# Fitting a nanobody to a methionine-rich face of CopC

How do you grip a surface made largely of methionine and exposed backbone? Methionine is greasy and flexible, while backbone needs hydrogen bonds at the right distance and angle. Our target, a CopC domain-containing protein from Marinobacterium, presents both in one loop, next to strands that mix polar and nonpolar side chains.

The target sequence: MKTLKSIIAAGLIALSAPAIAHTDMMESHPMDGAMMMEPVKNVEMTFGMDVRLVNVRVIDSSNKPVSIGFSPMTEPAKNFSVPMPMLKPDTYKVDWTAMGEDGHKMTGSFQFMQH

The starting nanobody: QVQLVESGGGSVQAGGSLRLSCVASGDIFRINVMGWFRQAPGKEREGVAALNTRVGVTYYADSVKGRFTVSLDNAKNTVYLQMNSLKPEDTALYYCAAFELISGPGRPPSPKEYWGQGTQVTVSA

In silico complex, binder last:
Amino acid sequence: MKTLKSIIAAGLIALSAPAIAHTDMMESHPMDGAMMMEPVKNVEMTFGMDVRLVNVRVIDSSNKPVSIGFSPMTEPAKNFSVPMPMLKPDTYKVDWTAMGEDGHKMTGSFQFMQH
Amino acid sequence: QVQLVESGGGSVQAGGSLRLSCVASGDIFRINVMGWFRQAPGKEREGVAALNTRVGVTYYADSVKGRFTVSLDNAKNTVYLQMNSLKPEDTALYYCAAFELISGPGRPPSPKEYWGQGTQVTVSA
Repeated sequence: MKTLKSIIAAGLIALSAPAIAHTDMMESHPMDGAMMMEPVKNVEMTFGMDVRLVNVRVIDSSNKPVSIGFSPMTEPAKNFSVPMPMLKPDTYKVDWTAMGEDGHKMTGSFQFMQH
Repeated sequence: QVQLVESGGGSVQAGGSLRLSCVASGDIFRINVMGWFRQAPGKEREGVAALNTRVGVTYYADSVKGRFTVSLDNAKNTVYLQMNSLKPEDTALYYCAAFELISGPGRPPSPKEYWGQGTQVTVSA
């Protein structure tokens, strides 16, 4: 009984690759699947812990990189703001790489639409 | 295939209200965003209001904030646009649109877009 309850609790935690755990690690504005009706001037990313944001790439629907002014920060932080150039109406994918304080690499992506 | 059918357009005097409806049918389970766009004669089509179908977050053009409300009835697969305090500059052909956001490893974003035929809204002074 105790082992089964522990397994169930661990199972819920082991289901910790649920979408919620992934999304809780990083939140963005624009959020994934956003339809922005006003010009996006910055991409904001907030992490659940201090990280070094090592890389950010923005790609349009034509597989062309968007030129952004991203420079990796040397200090860990939870919040990052990446300036955008004027974005034409399109769908954009943001690919990011971050490094935890323990040296663990994390990667992810999200998409938004500019209209 | 996804089909979108708009209704509820018409003529109204400035300050009036209209409610547009858009019924979605077909393979709708993959649709991530639904919303409303408009095009006035001689102008480019512009976004008006949209919502994320999974989490219900809404988006509005600044020109319509506080006057227009977008909503979704999941049971009827219908998106609505409630338009209040209408102005002559809101005169346009209003389109319902739906977007399926598709991506894969190493792939650029490649949304599928579905559009209705439009419903006319005319606002007289």

Every structure here is a computer model, and every effect on binding is predicted from those models, not measured. Each candidate applies one or two swaps to the incumbent, the best design so far. Swaps are always in the nanobody, and numbering runs sequentially along each chain, with no antibody scheme.

## CDR2, CDR3 and the edge of CDR1

The first candidate combines Y to Q at position 59 with P to T at position 111, and the pair is predicted to be helpful. In CDR2, Y59 lies against the target's A34 and M35, whereas glutamine meets M35 and M36. In CDR3, P111 rests on target T91, and threonine brings a hydroxyl and a hydrogen bond to that residue.

The neighbours adjust too. Framework F37 trades target M35 for M37, binder P109 reaches target Q111, and binder G104 loses a backbone hydrogen bond to target K93. This comparison cannot divide the credit, and both swaps go into the new incumbent.

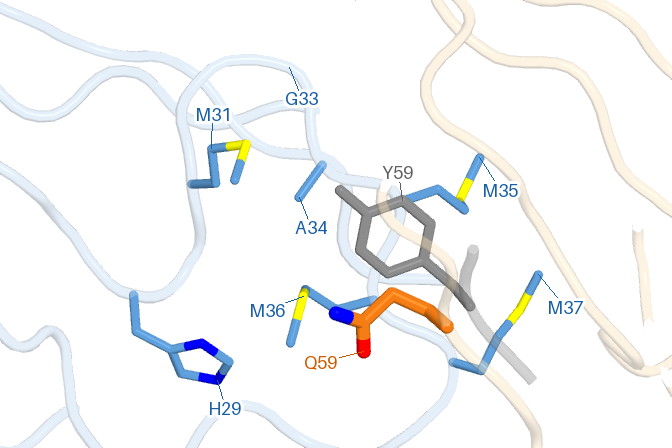
Y to Q at position 59, with the old side chain in gray, the new one in orange and target residues, including A34, M35 and M36, in blue. These views use one predicted model apiece and draw its polar contacts as dashes; only those that persist from model to model count as bonds in the text.

F to S at position 29 is predicted to be harmless. Neither side chain keeps steady contact with the target from this CDR1 position, which probably explains why a whole ring can go. Binder V55 slips off target M31 at no evident cost, and the incumbent stays.

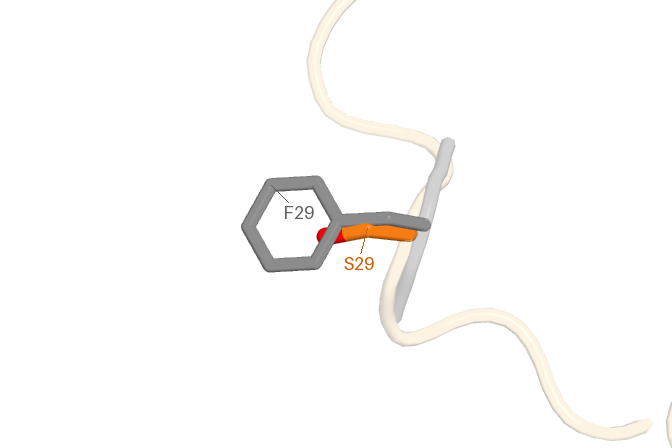
F to S at position 29, with the old binder laid onto the new pose and no target residue near enough to draw.

Pairing L to F at position 101 with P to I at position 109 is predicted to be very harmful. In the incumbent, L101 touches the target's G33 and M113, while P109 nestles among its I59, D60, S61, T91, Y92, K93 and Q111. The candidate cannot be placed reliably on the target, so it has no new contacts to read. A bulkier ring at 101 or the loss of proline's compact shape could be responsible, and both swaps are dropped.

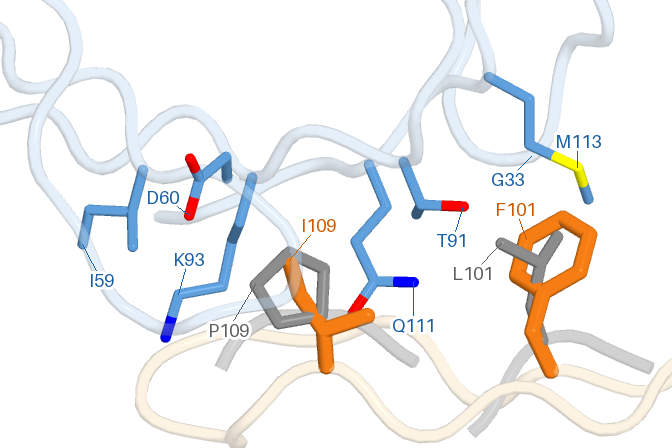
P to I at position 109 and L to F at position 101, with target residues including G33, I59, T91, K93 and M113.

## Where CDR1 meets the methionine loop

V to I at position 33 is predicted to be helpful. Valine already touches the target's M35 and M113, and isoleucine, one carbon larger, keeps both while reaching target G33. Hydrogen bonds also appear elsewhere: binder N52 to the backbone of target G33, binder S103 to target Q111, and the binder's G104 backbone once again to target K93. Closer engagement with the loop may help the wider interface settle. This candidate becomes the incumbent.

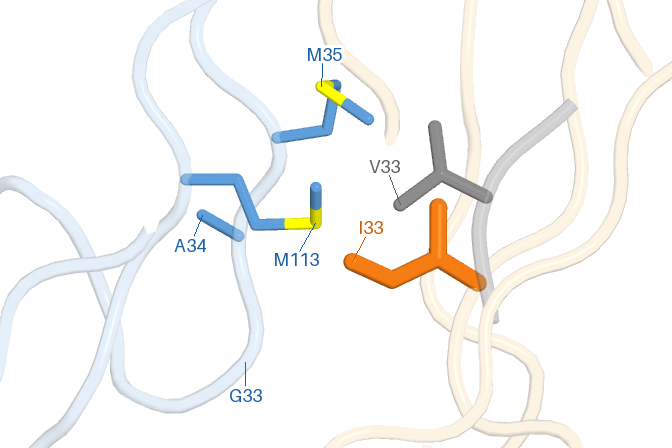
V to I at position 33, beside target G33, A34, M35 and M113.

## The middle of CDR3

G to F at position 104 is predicted to be harmless. Glycine hydrogen-bonds to target K93 through its backbone, and phenylalanine does the same, with no new contact for its ring. The incumbent keeps glycine.

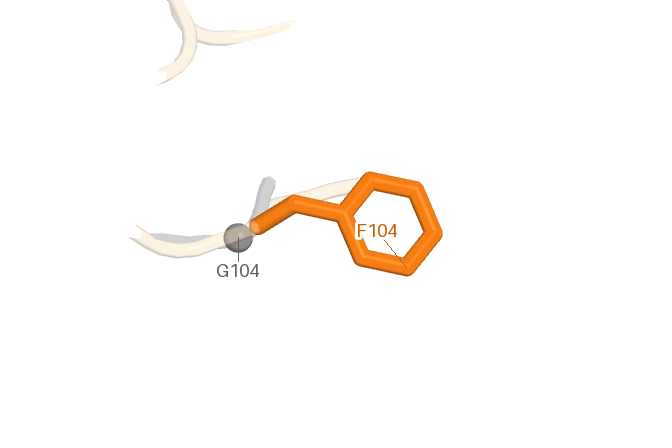
G to F at position 104, with no target residue close enough to draw.

The prediction for G to Y at position 104 is also neutral, and the swap is not kept. Again the backbone bond to target K93 survives. A residue that works through its main chain can often carry quite different side chains, provided they have room.

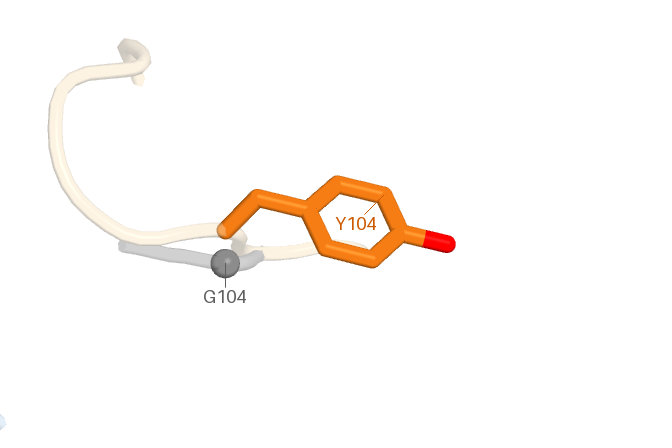
G to Y at position 104, with no target residue within drawing range.

Next door, P to V at position 105 is predicted to make no real difference. Neither residue holds a steady contact with the target. Binder S103 loses its hydrogen bond to target Q111, which suggests that this bond alone contributes little. The incumbent stands.

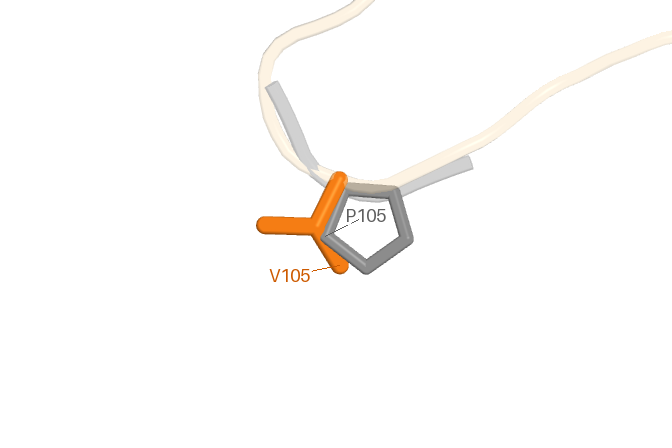
P to V at position 105, with the old binder overlaid on the new pose and no target residue near enough to show.

I to T at position 102 is predicted to be harmless. Both side chains only graze target Q111, so the change in polarity has little to act on. Elsewhere binder F37 gains target M35, while binder L101 and P109 lose target G33 and Q111 respectively. The swap is set aside.

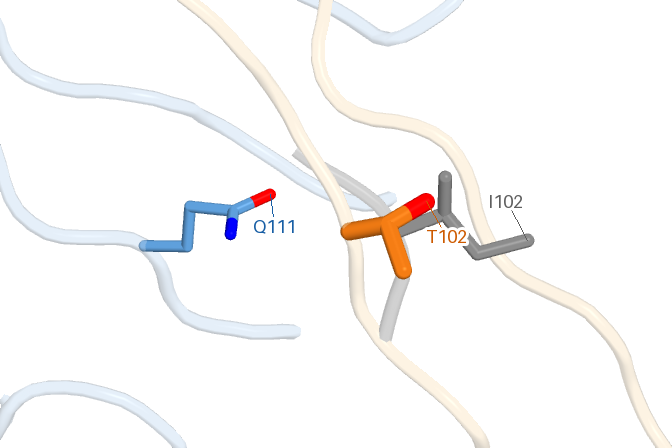
I to T at position 102, near target Q111.

## Across the methionine loop and the neighbouring strands

I to D at position 33 is predicted to be harmless, even though it puts a charge beside methionine. Isoleucine's contacts with target G33, M35 and M113 give way to contacts with A34 and M35, plus a hydrogen bond to the M35 backbone. Binder Q59 adds bonds to the backbone of target M35 and M37, and binder F37 shifts from M37 to M35. Meanwhile binder A50 leaves M35, and binder N52 loses its bond to target G33.

Backbone hydrogen bonds apparently make up for lost packing, so there seems to be more than one way to engage this loop. The incumbent retains I33.

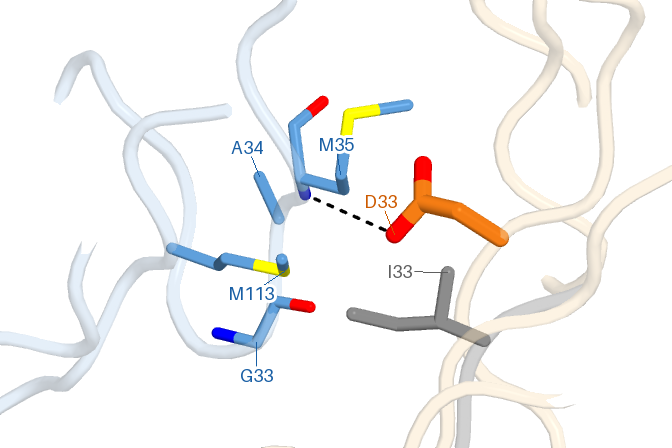
I to D at position 33, with target G33, A34, M35 and M113.

Together, L to M at position 101 and P to W at position 109 are predicted to be severely harmful. No dependable binding arrangement emerges. Methionine is a fairly mild replacement for leucine against target G33 and M113, whereas tryptophan is far larger than the proline tucked among target I59, T91 and Y92. That makes position 109 the likelier cause, though the pair cannot prove it. Neither swap is kept.

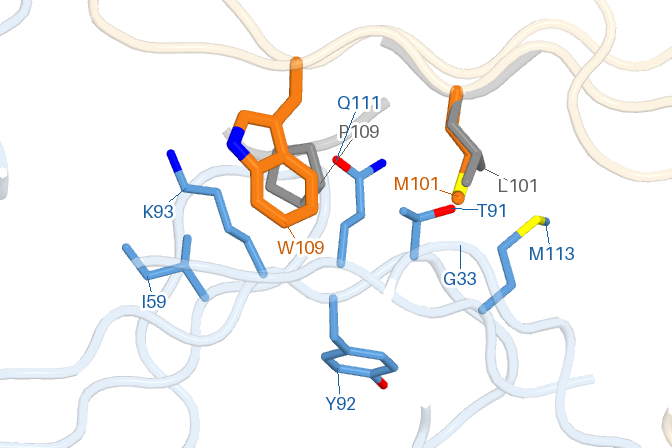
P to W at position 109 and L to M at position 101, laid onto the earlier design's pose, with target residues including I59, T91, Y92 and M113.

Q to Y at position 59, which restores the starting residue, is predicted to be harmful. Tyrosine keeps glutamine's contacts with target M35 and M36 and even adds A34. However, binder I33 and N52 both lose their hold on target G33, and binder F37 loses target M37. The ring seems to gain local contact at its neighbours' expense. Glutamine stays, now with evidence that it helps in its own right.

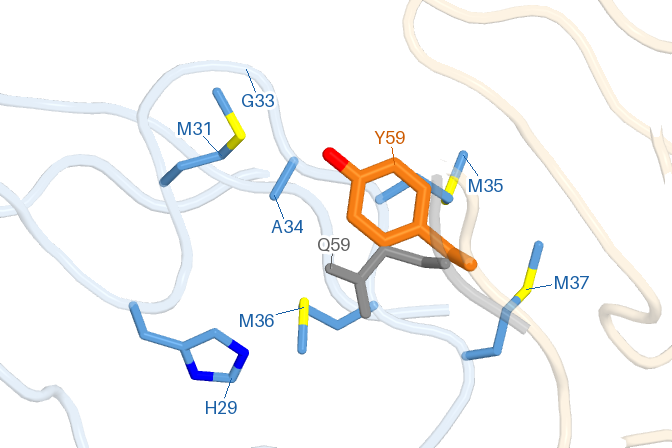
Q to Y at position 59, with target residues including G33, A34, M35, M36 and M37.

A candidate with P to N at position 105 and P to T at position 109 is predicted to be very harmful, and it is discarded. Its placement on the target is too uncertain to interpret. Binder P105 has no steady contact and has already tolerated valine, so suspicion falls on P109 and its broad contact with the target's strands. If that is the cause, excess bulk is not the whole story, since threonine is small. Proline's ring also restrains the backbone and may hold CDR3 in shape.

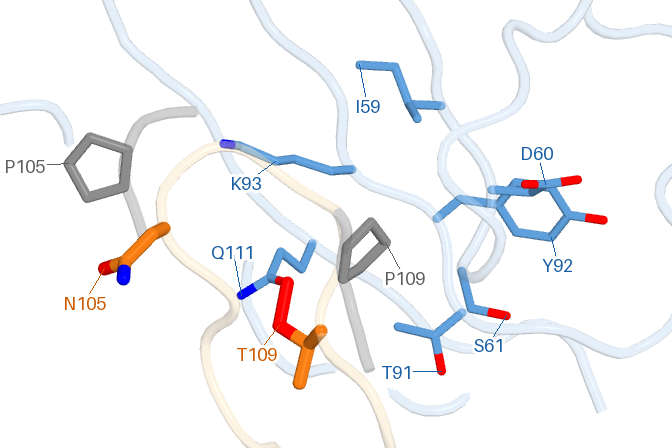
P to T at position 109 and P to N at position 105, with target residues including I59, D60, S61, T91, Y92 and K93.

Q to R at position 59 is predicted to do serious harm. Glutamine fits against target M35 and M36, but with arginine the nanobody finds no convincing position. A longer, charged side chain may be hard to accommodate there. Since tyrosine also fares worse, limited room is a plausible common reason. The incumbent is unchanged.

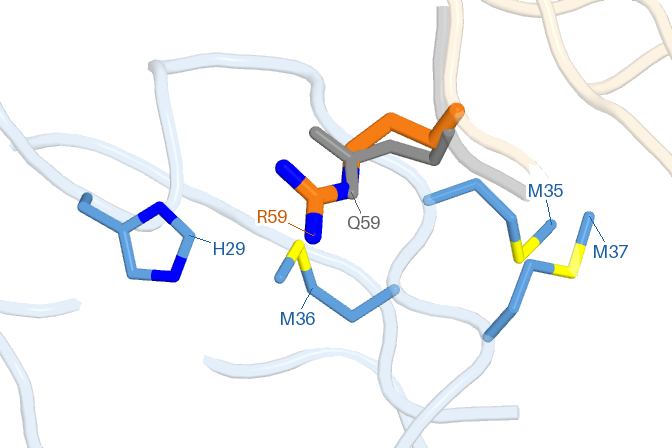
Q to R at position 59, with target H29, M35, M36 and M37.

For F to V at position 99, the predicted effect is strongly harmful. This CDR3 phenylalanine touches both target M35 in the loop and target M113 on a strand, and aromatic rings pair well with methionine's polarizable sulfur. The valine candidate yields no trustworthy complex, perhaps because its short side chain cannot span that gap. F99 stays.

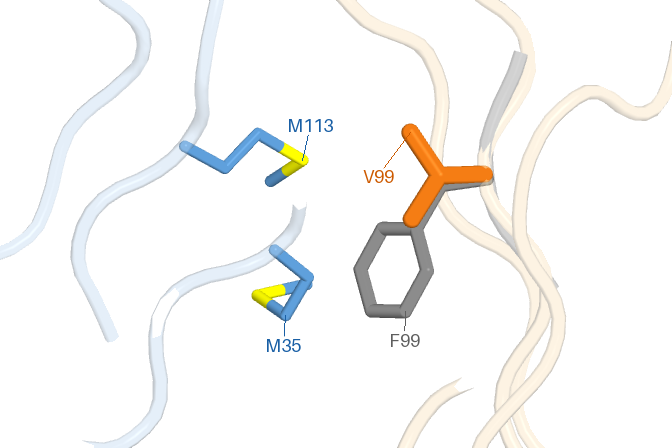
F to V at position 99, laid onto the earlier design's pose, with target M35 and M113.

## The rim of CDR2 and the flanks of CDR3

V to M at position 55 is predicted to be harmless. Valine touches target M31, while methionine makes no lasting contact despite its greater length. This peripheral contact looks dispensable, and the incumbent carries on with valine.

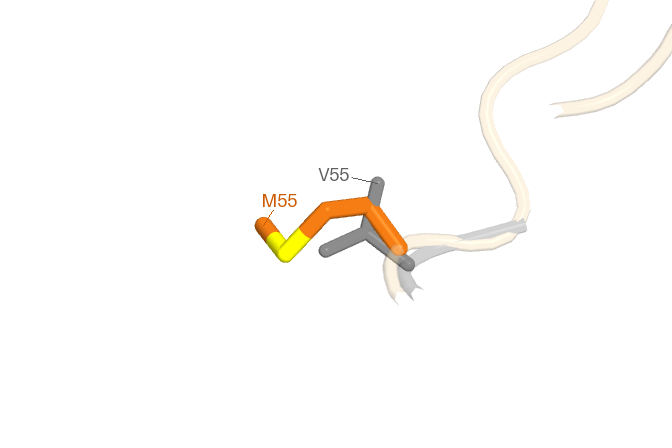
V to M at position 55, with the old binder laid onto the new pose and no target residue close enough to draw.

I to Y at position 102 is predicted to be helpful, and the candidate becomes the incumbent. Tyrosine merely brushes target Q111, just as isoleucine and threonine do. The contacts do not explain the gain.

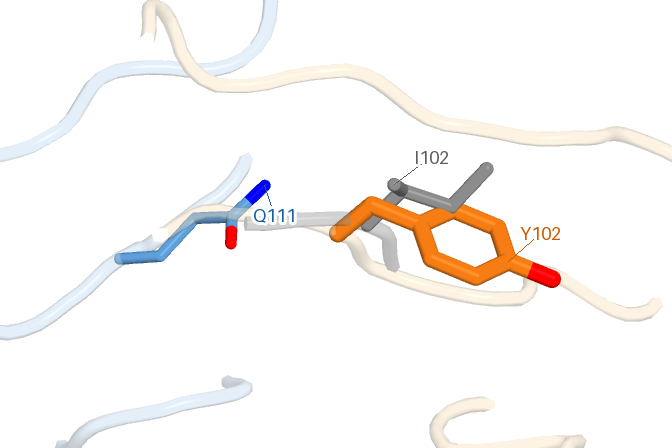
I to Y at position 102, near target Q111.

S to N at position 110 is predicted to be very harmful. Serine makes a backbone hydrogen bond to target Q111, which asparagine scarcely reaches. Binder L101 also loses target G33, and binder T111 exchanges its packing against target T91 for a hydrogen bond. The larger side chain may displace this stretch of CDR3, a reminder that a backbone contact can still depend on the side chain attached. The swap is rejected.

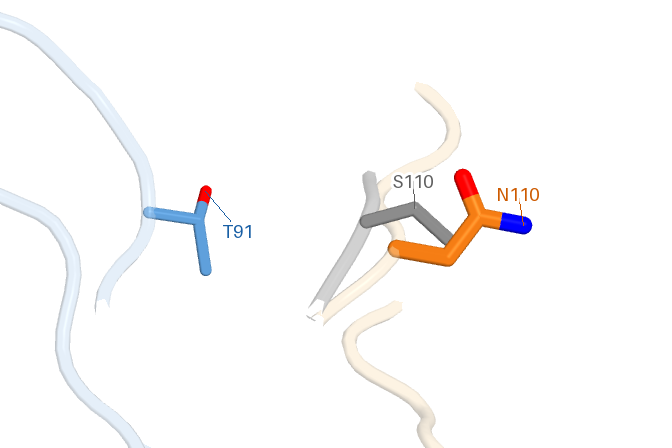
S to N at position 110, with target T91.

## The whole interface

The best design carries V to I at position 33, Y to Q at position 59, I to Y at position 102 and P to T at position 111. It is predicted to bind far better than the start, although confidence in its modelled interface is only moderate.

Its sequence: QVQLVESGGGSVQAGGSLRLSCVASGDIFRINIMGWFRQAPGKEREGVAALNTRVGVTQYADSVKGRFTVSLDNAKNTVYLQMNSLKPEDTALYYCAAFELYSGPGRPPSTKEYWGQGTQVTVSA

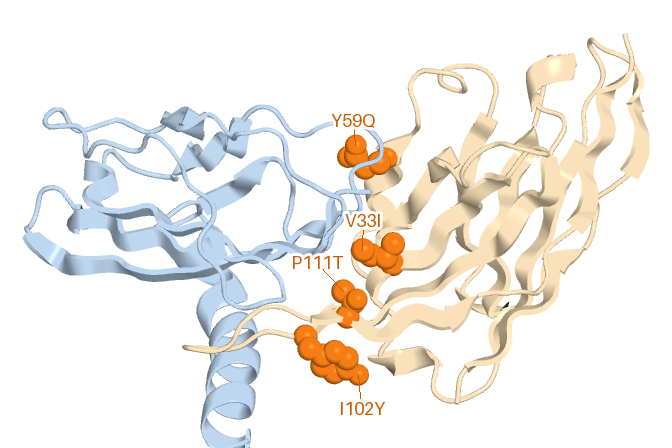
The final complex, with the target in pale blue, the binder in pale orange and the side chains that differ from the start as orange spheres.

On the methionine side, the predictions favor a binder with phenylalanine at 99 spanning target M35 and M113. Position 33 does well with isoleucine for packing, and about as well with aspartate for backbone hydrogen bonding. At 59, neutral, slender glutamine is preferred to tyrosine and especially to arginine.

Against the strands, they favor proline at 109 followed by a small serine at 110. The case for proline is an inference, since every replacement comes with a second swap. Tyrosine is favored at 102 for unclear reasons, and threonine at 111 is never tested alone. Binder positions 29, 55, 104 and 105 tolerate the single swaps tried but gain nothing from them.

The changes to avoid, on these predictions, are shrinking F99, putting a larger residue at 59 or 110, and disturbing P109, with caution also due at L101.